The target is a KTSC domain-containing protein from Pseudomonadota, and the sequence used here may be just one domain of it. Its binding site is made up mainly of helices and the loops beside them, with a small contribution from a strand.

Target sequence: MRRVESSSIETVSYDHETRRLYLRFTGSGKAYVYYDVPSSIFDELMRAESKGGFVNTMIKGSYDYRRL

The binder is a nanobody (VHH), starting from this sequence: EVQLVESGGGLVQPGRSLTLSCAASGFTVSSYIMGWYRQAPGKQRELVAAINKGKTSYADSVKGRFTISRDNAKNSIYLQMNSLRPEDTALYYCAALYRSSSDIYWGQGTQVTVSS

Structure prediction before any mutation:
């Protein structure tokens, strides 16, 4: 099965003090907070040309989260 | 001491294939988010492929042509690059990202040149 990584992230916010990463997805409109995300992971997300692909591989399943 | 050593780069004709290797020491590749990045002259580095806990991801420009894999016994990752194009010409880096630290470990890179 072919996975298509597209522009699925609407907004990104990161709190350096708490290491919380906030993501809103374009398709669902739902927002999530991911906990204990290192600043290097946030920096590489913002550098990535396919942010959806980065989130799928590097964020999802790596950090605890909550839907907002 | 953490080290990442890339190999397998070279000059190849368009349409041909190459396999890049990255041997890791000082840590276990399965415990990290491992990736291949590339940087062409005058451009920013870009993530090409990544592997994390069995999940893989690819840049749109290489999807269907490149495959990342991991060999835990050899503590190595690989990038199989098929149907190479001149725009794939770049210095390719192996990278290791620890999930709970801001540290990123980089190799020195291996040059891939796709030209007639």
């Amino acid at each position: 099965m072919r996975r298509v990584e597209s522009s699925s992230i609407e907004t990104v916010s990161y709190d350096h003090e708490t290491r919380r990463l906030y993501l809103r997805f374009t398709g669902s409109g739902k927002a999530y907070v991911y906990y204990d995300v290192p600043s290097s992971i946030f920096d590489e997300l913002m550098r990535a040309e396919s942010k959806g692909g980065f989130v799928n591989t590097m964020i999802k399943g790596s950090y605890d989260y909550r839907r907002l | 001491e953490v080290q990442l050593v890339e190999s397998g780069g070279g000059l190849v004709q368009p349409g041909r294939s190459l396999t890049l290797s990255c041997a890791a020491s000082g840590f276990t590749v399965s415990s990290y988010i491992m990736g291949w990045y590339r940087q062409a002259p005058g451009k920013q580095r870009e993530l090409v492929a990544a592997i994390n806990k069995g999940k893989t991801s690819y840049a749109d420009s290489v999807k269907g042509r490149f495959t990342i894999s991991r060999d835990n016994a050899k503590n190595s990752i690989y990038l199989q690059m098929n149907s190479l194009r001149p725009e794939d010409t770049a210095l390719y880096y192996c990278a290791a990202l620890y999930r709970s630290s801001s540290d990123i470990y980089w190799g020195q890179g291996t040059q891939v040149t796709v030209s007639s």

Residues are numbered sequentially along each chain, not by an antibody scheme. Every structure and ranking here is a computational prediction, and none is a laboratory measurement.

In the starting design, the nanobody's CDR2 meets the target between Thr57 and Ser62, while CDR3 lies over target Ser39 to Glu44 and reaches Arg19 and Tyr63. The framework also takes part, with Tyr37 and Arg45 engaging target Glu44 and Leu47 resting on target Phe54. This design is the first lead, and each candidate is built from the current lead and compared with it.

The first candidate carries Ser102Glu in CDR3, where the serine hydrogen-bonds to target Ser39 and, through its backbone, to Ser40. It ranks about the same, so the lead stays. The glutamate keeps similar bonds, lies against target Pro38 and forms a salt bridge with Arg19, but binder Ser100 loses its backbone bond to that arginine. One interaction may simply be replacing another.

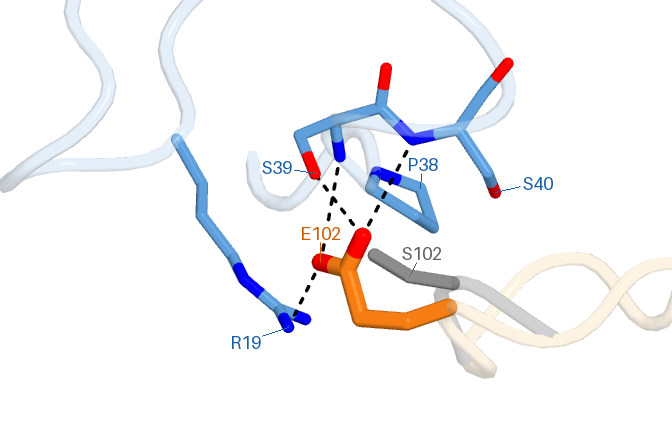
Ser102Glu, with the old side chain in gray, the new one in orange, and target Arg19, Pro38, Ser39 and Ser40 in blue. Only one of the repeated predictions is pictured each time, with dashes for its possible hydrogen bonds; only those that persist from model to model count as bonds in the text.

Next comes Ser57Tyr in CDR2, replacing a serine that rests against the target's Thr57. This candidate ranks far better and becomes the current lead. The tyrosine spreads across target Ser50, Gly53, Phe54 and Thr57 and hydrogen-bonds to the backbone of Glu49 and Ser50. Binder Ala59 and Ser61 also gain contact with Glu49, although some CDR3 contacts drop away. A glycine leaves an open patch on a helix surface, and the broad ring probably covers space that serine could not reach.

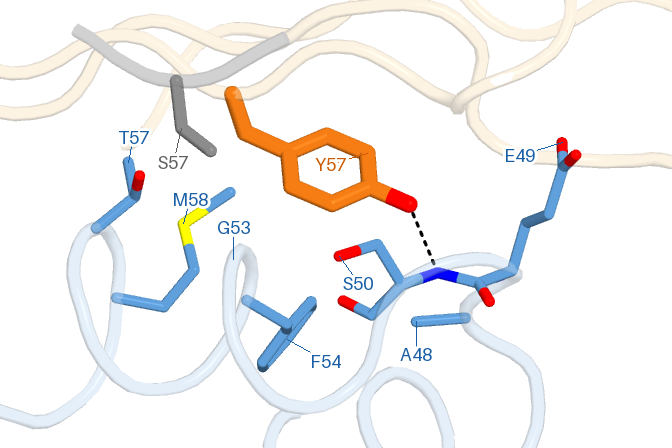
Ser57Tyr beside target Glu49, Ser50, Gly53, Phe54 and Thr57.

Thr56Ser alters the neighboring binder residue, whose backbone hydrogen-bonds to target Thr57. The ranking hardly moves, and the edit is not kept. Serine makes the same backbone bond, which suggests that threonine's extra methyl group matters little.

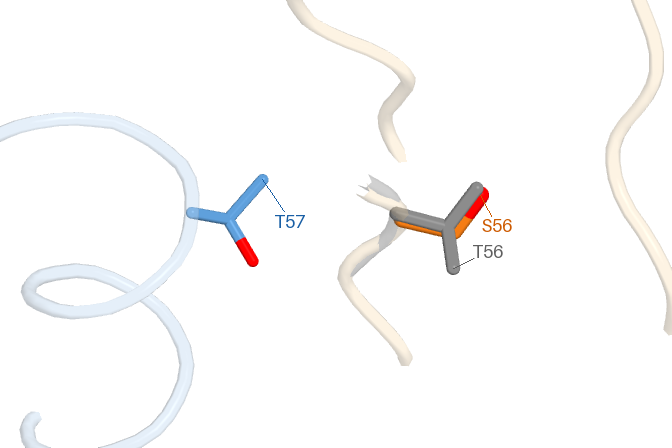
Thr56Ser next to target Thr57.

Lys53Leu + Ser102Ala changes two loops at once. Lys53 in CDR2 only grazes target Gly61 and Ser62, while Ser102 hydrogen-bonds to target Ser39 and Ser40. The pair ranks better, and both edits are carried forward. Leucine remains just as peripheral, and alanine gives up the hydrogen bonds for faint contact with target Pro38, Ser39 and Ser40. These contacts do not explain the gain, and neither edit can be credited alone.

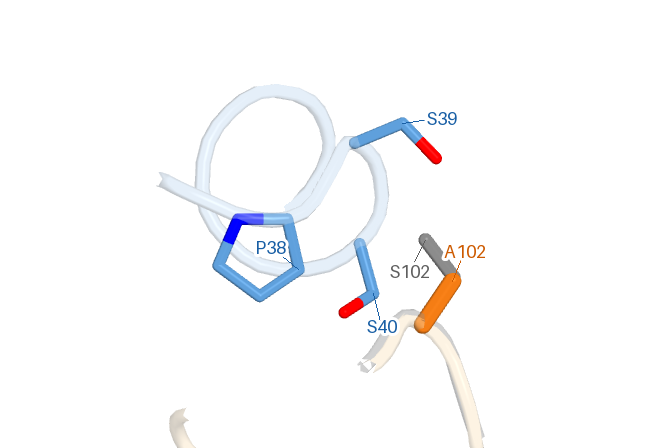
Ser102Ala with target Pro38, Ser39 and Ser40.

In CDR3, Tyr98Ser removes a large ring that only brushes target Pro38. The result ranks better and takes over as the current lead. Serine itself makes little contact with target Pro38 and Ile41, but the adjacent binder Leu97 now settles against Ile41. The benefit may be indirect, with a small side chain letting the loop sit more comfortably.

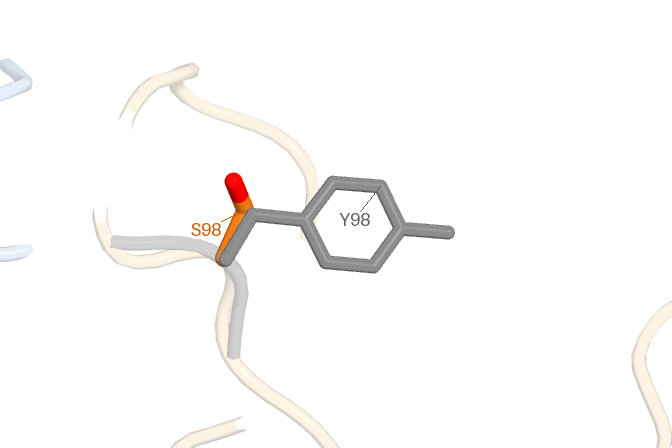
Tyr98Ser, with no target residue near enough to be drawn.

Ser101Val, further along CDR3, replaces a serine on the fringe of target Arg19, Pro38 and Ser40. It ranks level with the current lead and is set aside. Valine stays at the margin of Pro38 and Ser40, and binder Ile104 picks up contact with target Glu44. A hydrophobic side chain probably gains little where so little of it meets the target.

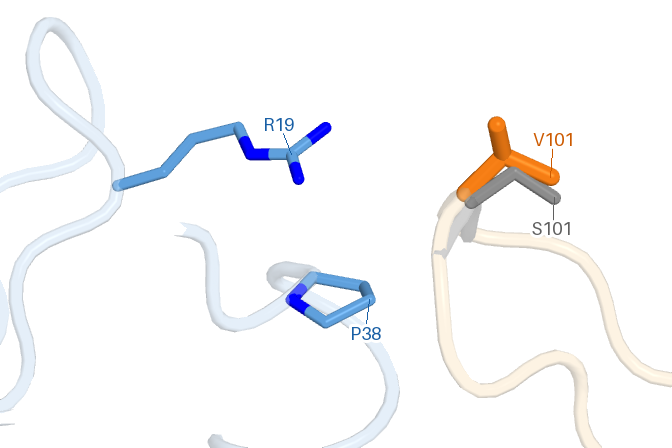
Ser101Val near target Arg19 and Pro38.

The next candidate is Ile33Leu + Ser98Asn. Ile33 in CDR1 sits against target Met58, and Ser98 lies loosely near target Pro38 and Ile41. Together the edits rank worse, so both are dropped. Leucine reaches Ile41 as well as Met58, asparagine remains marginal, and further contacts appear with target Glu44 and Glu49. The added contacts do not account for the decline, which could come from either edit.

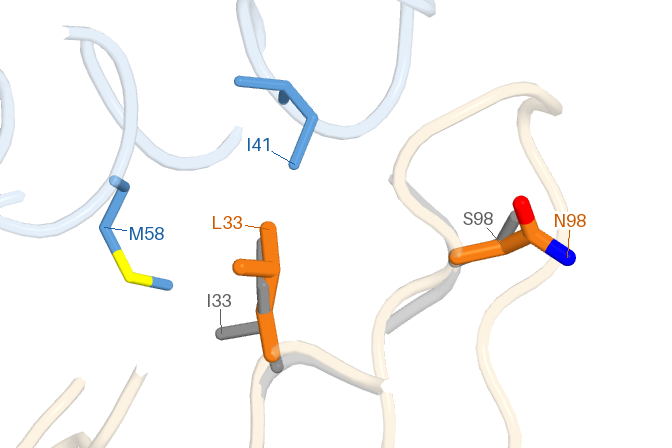
Ile33Leu + Ser98Asn with target Ile41 and Met58.

Asn52Gly removes a CDR2 side chain that hydrogen-bonds to the backbone of target Thr57 and to target Ser62. This one ranks far worse, and Asn52 stays. Glycine makes neither bond and only skims Thr57 and Met58, while binder Thr56 loses its own backbone bond to Thr57. The asparagine likely anchors this part of the loop, and glycine's flexibility may add to the cost.

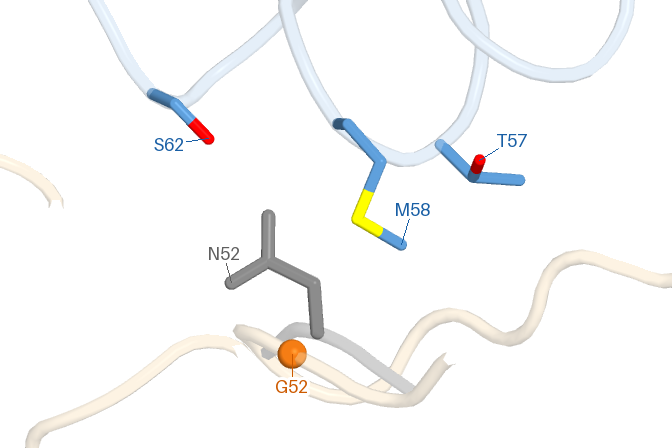
Asn52Gly beside target Thr57, Met58 and Ser62.

With Ala102Thr, a hydroxyl group is placed where alanine lightly touches target Pro38, Ser39 and Ser40. The ranking is essentially unchanged, and alanine is retained. Threonine is no more engaged than alanine was. Elsewhere, binder Arg45 forms a salt bridge with target Glu44 but also nears the like-charged Arg47, effects that may offset each other.

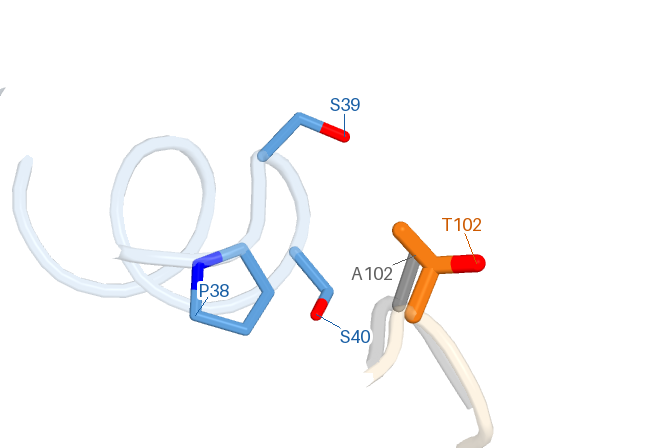
Ala102Thr alongside target Pro38, Ser39 and Ser40.

Ala102Asp puts a negative charge in the same lightly contacting spot. It too ranks about even, leaving the lead as it is. Aspartate hydrogen-bonds to target Ser39 and forms a salt bridge with Arg19, while binder Ser100 loses its backbone bond to Arg19. This resembles the exchange seen with Ser102Glu, and a salt bridge at an interface edge often gains little because water competes for both charges.

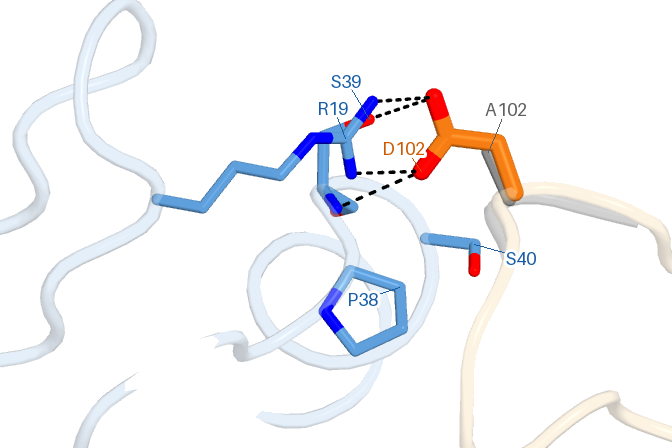
Ala102Asp with target Arg19, Pro38, Ser39 and Ser40.

Ser100Thr edits the binder residue whose backbone bonds to target Arg19. No real change in rank follows, so serine remains. Threonine preserves the bond, as is reasonable for an interaction that does not use the side chain.

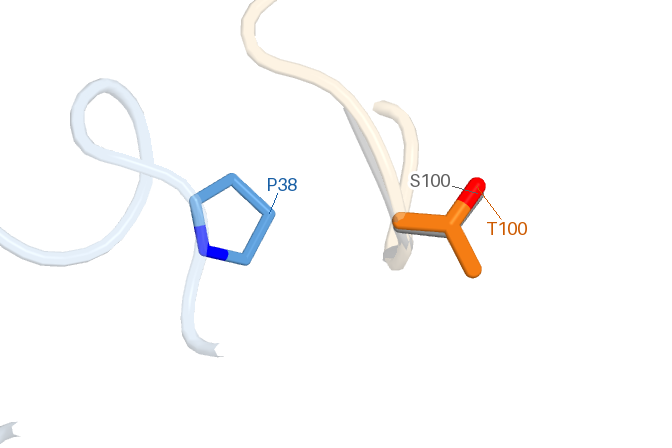
Ser100Thr near target Pro38.

Ser100Tyr + Ala102Glu enlarges both the serine bonded to target Arg19 and the alanine skirting target Pro38 to Ser40. The combination ranks on a par with the current lead and is not adopted. Tyrosine keeps the backbone bond without adding contacts, and glutamate leans on Pro38 and Ser39 and hydrogen-bonds to the latter. This stretch of CDR3 seems to accept quite different side chains without rewarding them.

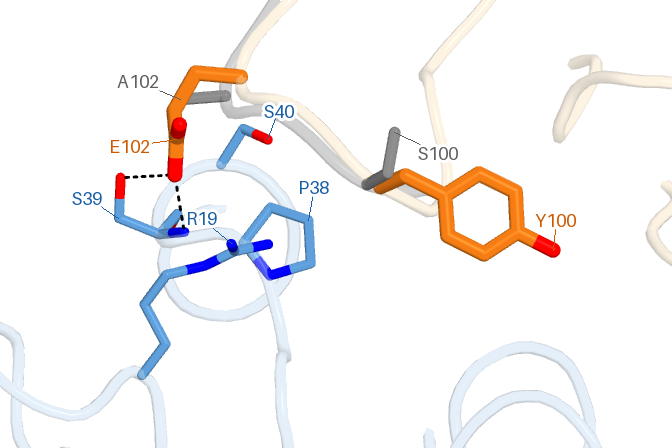
Ser100Tyr + Ala102Glu beside target Arg19, Pro38, Ser39 and Ser40.

Asn52Asp + Ser98Thr replaces the asparagine that bonds to target Thr57 and Ser62, along with the serine lying near target Pro38 and Ile41. The candidate ranks far worse and is discarded. The prediction cannot place the nanobody reliably, so there are no new contacts to interpret. Aspartate lacks the amide group that can donate a hydrogen bond to a backbone carbonyl, which is a plausible cause, but Thr98 may contribute too.

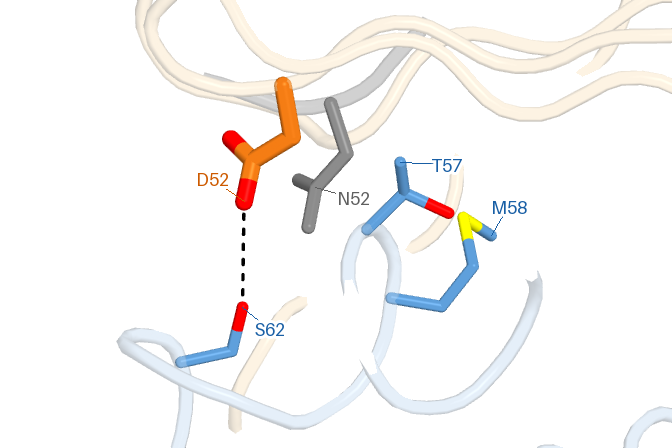
Asn52Asp with target Thr57, Met58 and Ser62.

Another pair is Tyr57Asp + Ser98Val. The tyrosine covers target Ser50, Gly53, Phe54 and Thr57, whereas the serine scarcely reaches target Pro38 and Ile41. This pair ranks far worse, and the current lead holds. Aspartate still touches Gly53 and Thr57 and bonds to the Phe54 backbone, but binder Ala59 and Ser61 lose their hold on target Glu49. Valine stays peripheral. Loss of the ring likely matters, given the effect of Ser57Tyr, though this candidate cannot separate the two edits.

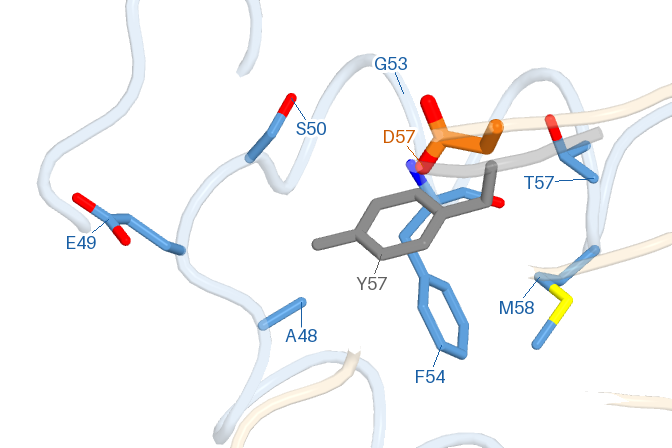
Tyr57Asp among target Glu49, Ser50, Gly53, Phe54 and Thr57.

Ser98Ile changes only the serine at the edge of target Pro38 and Ile41. It ranks worse, so serine is kept. Isoleucine merely brushes Pro38, and binder Leu97 comes away from Ile41. Since both tyrosine and isoleucine rank below serine here, bulk at position 98 may disturb the seating of CDR3.

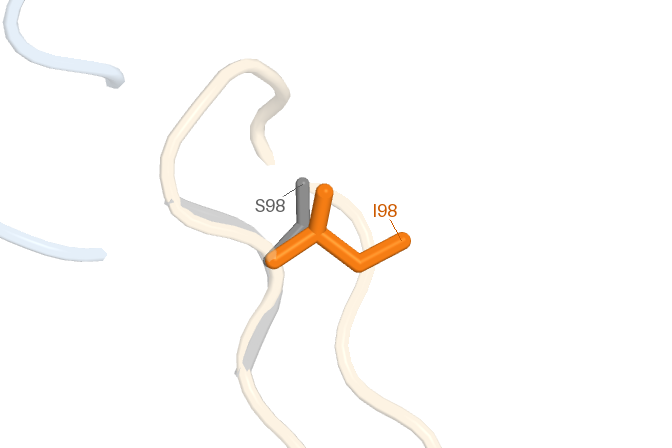
Ser98Ile, with no target residue within drawing distance.

Ala102Gln puts a long, neutral polar side chain in place of the alanine that grazes target Pro38, Ser39 and Ser40. The rank stays about where it was, and the lead is unchanged. Glutamine hydrogen-bonds to Ser39, a bond probably worth little more than the one it could make with water.

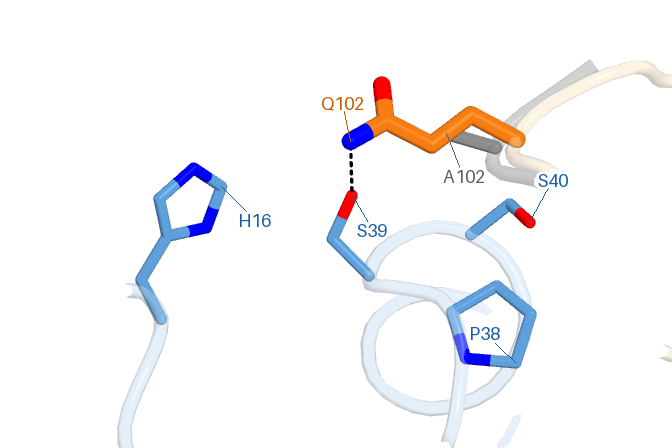
Ala102Gln near target His16, Pro38, Ser39 and Ser40.

The best design overall carries Lys53Leu + Ser57Tyr + Tyr98Ser + Ser102Ala. It ranks far better than the start, and its interface is predicted with confidence.

Final sequence: EVQLVESGGGLVQPGRSLTLSCAASGFTVSSYIMGWYRQAPGKQRELVAAINLGKTYYADSVKGRFTISRDNAKNSIYLQMNSLRPEDTALYYCAALSRSSADIYWGQGTQVTVSS

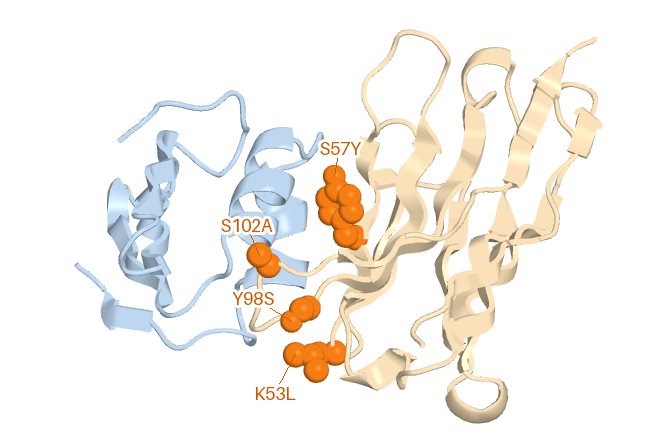
The final complex, with the target in pale blue, the nanobody in pale orange and the side chains that differ from the start as orange spheres.

Against this target, the predictions favor a binder anchored through CDR2. Binder position 57 does best with tyrosine, whose ring covers the target surface around Gly53 and Phe54 and whose hydroxyl can reach the backbone. Position 52 does best with asparagine, bonded to target Thr57 and Ser62. Around them, the modelled interface uses hydrophobic side chains: binder Ile33 and Ala50 on target Met58, Leu47 on Phe54, and Leu97 on Ile41. Binder Tyr37 and Ser61 add hydrogen bonds to target Glu44 and Glu49, respectively.

In CDR3, the predictions favor a small serine at position 98 and are largely indifferent to the side chains tried at positions 100 to 102, even those that form a salt bridge. Leu53 and Ala102 are favored as a pair, with their separate shares unknown. The changes to avoid, for predicted binding, are removing the amide at binder position 52, giving up the ring at 57 and adding bulk at 98.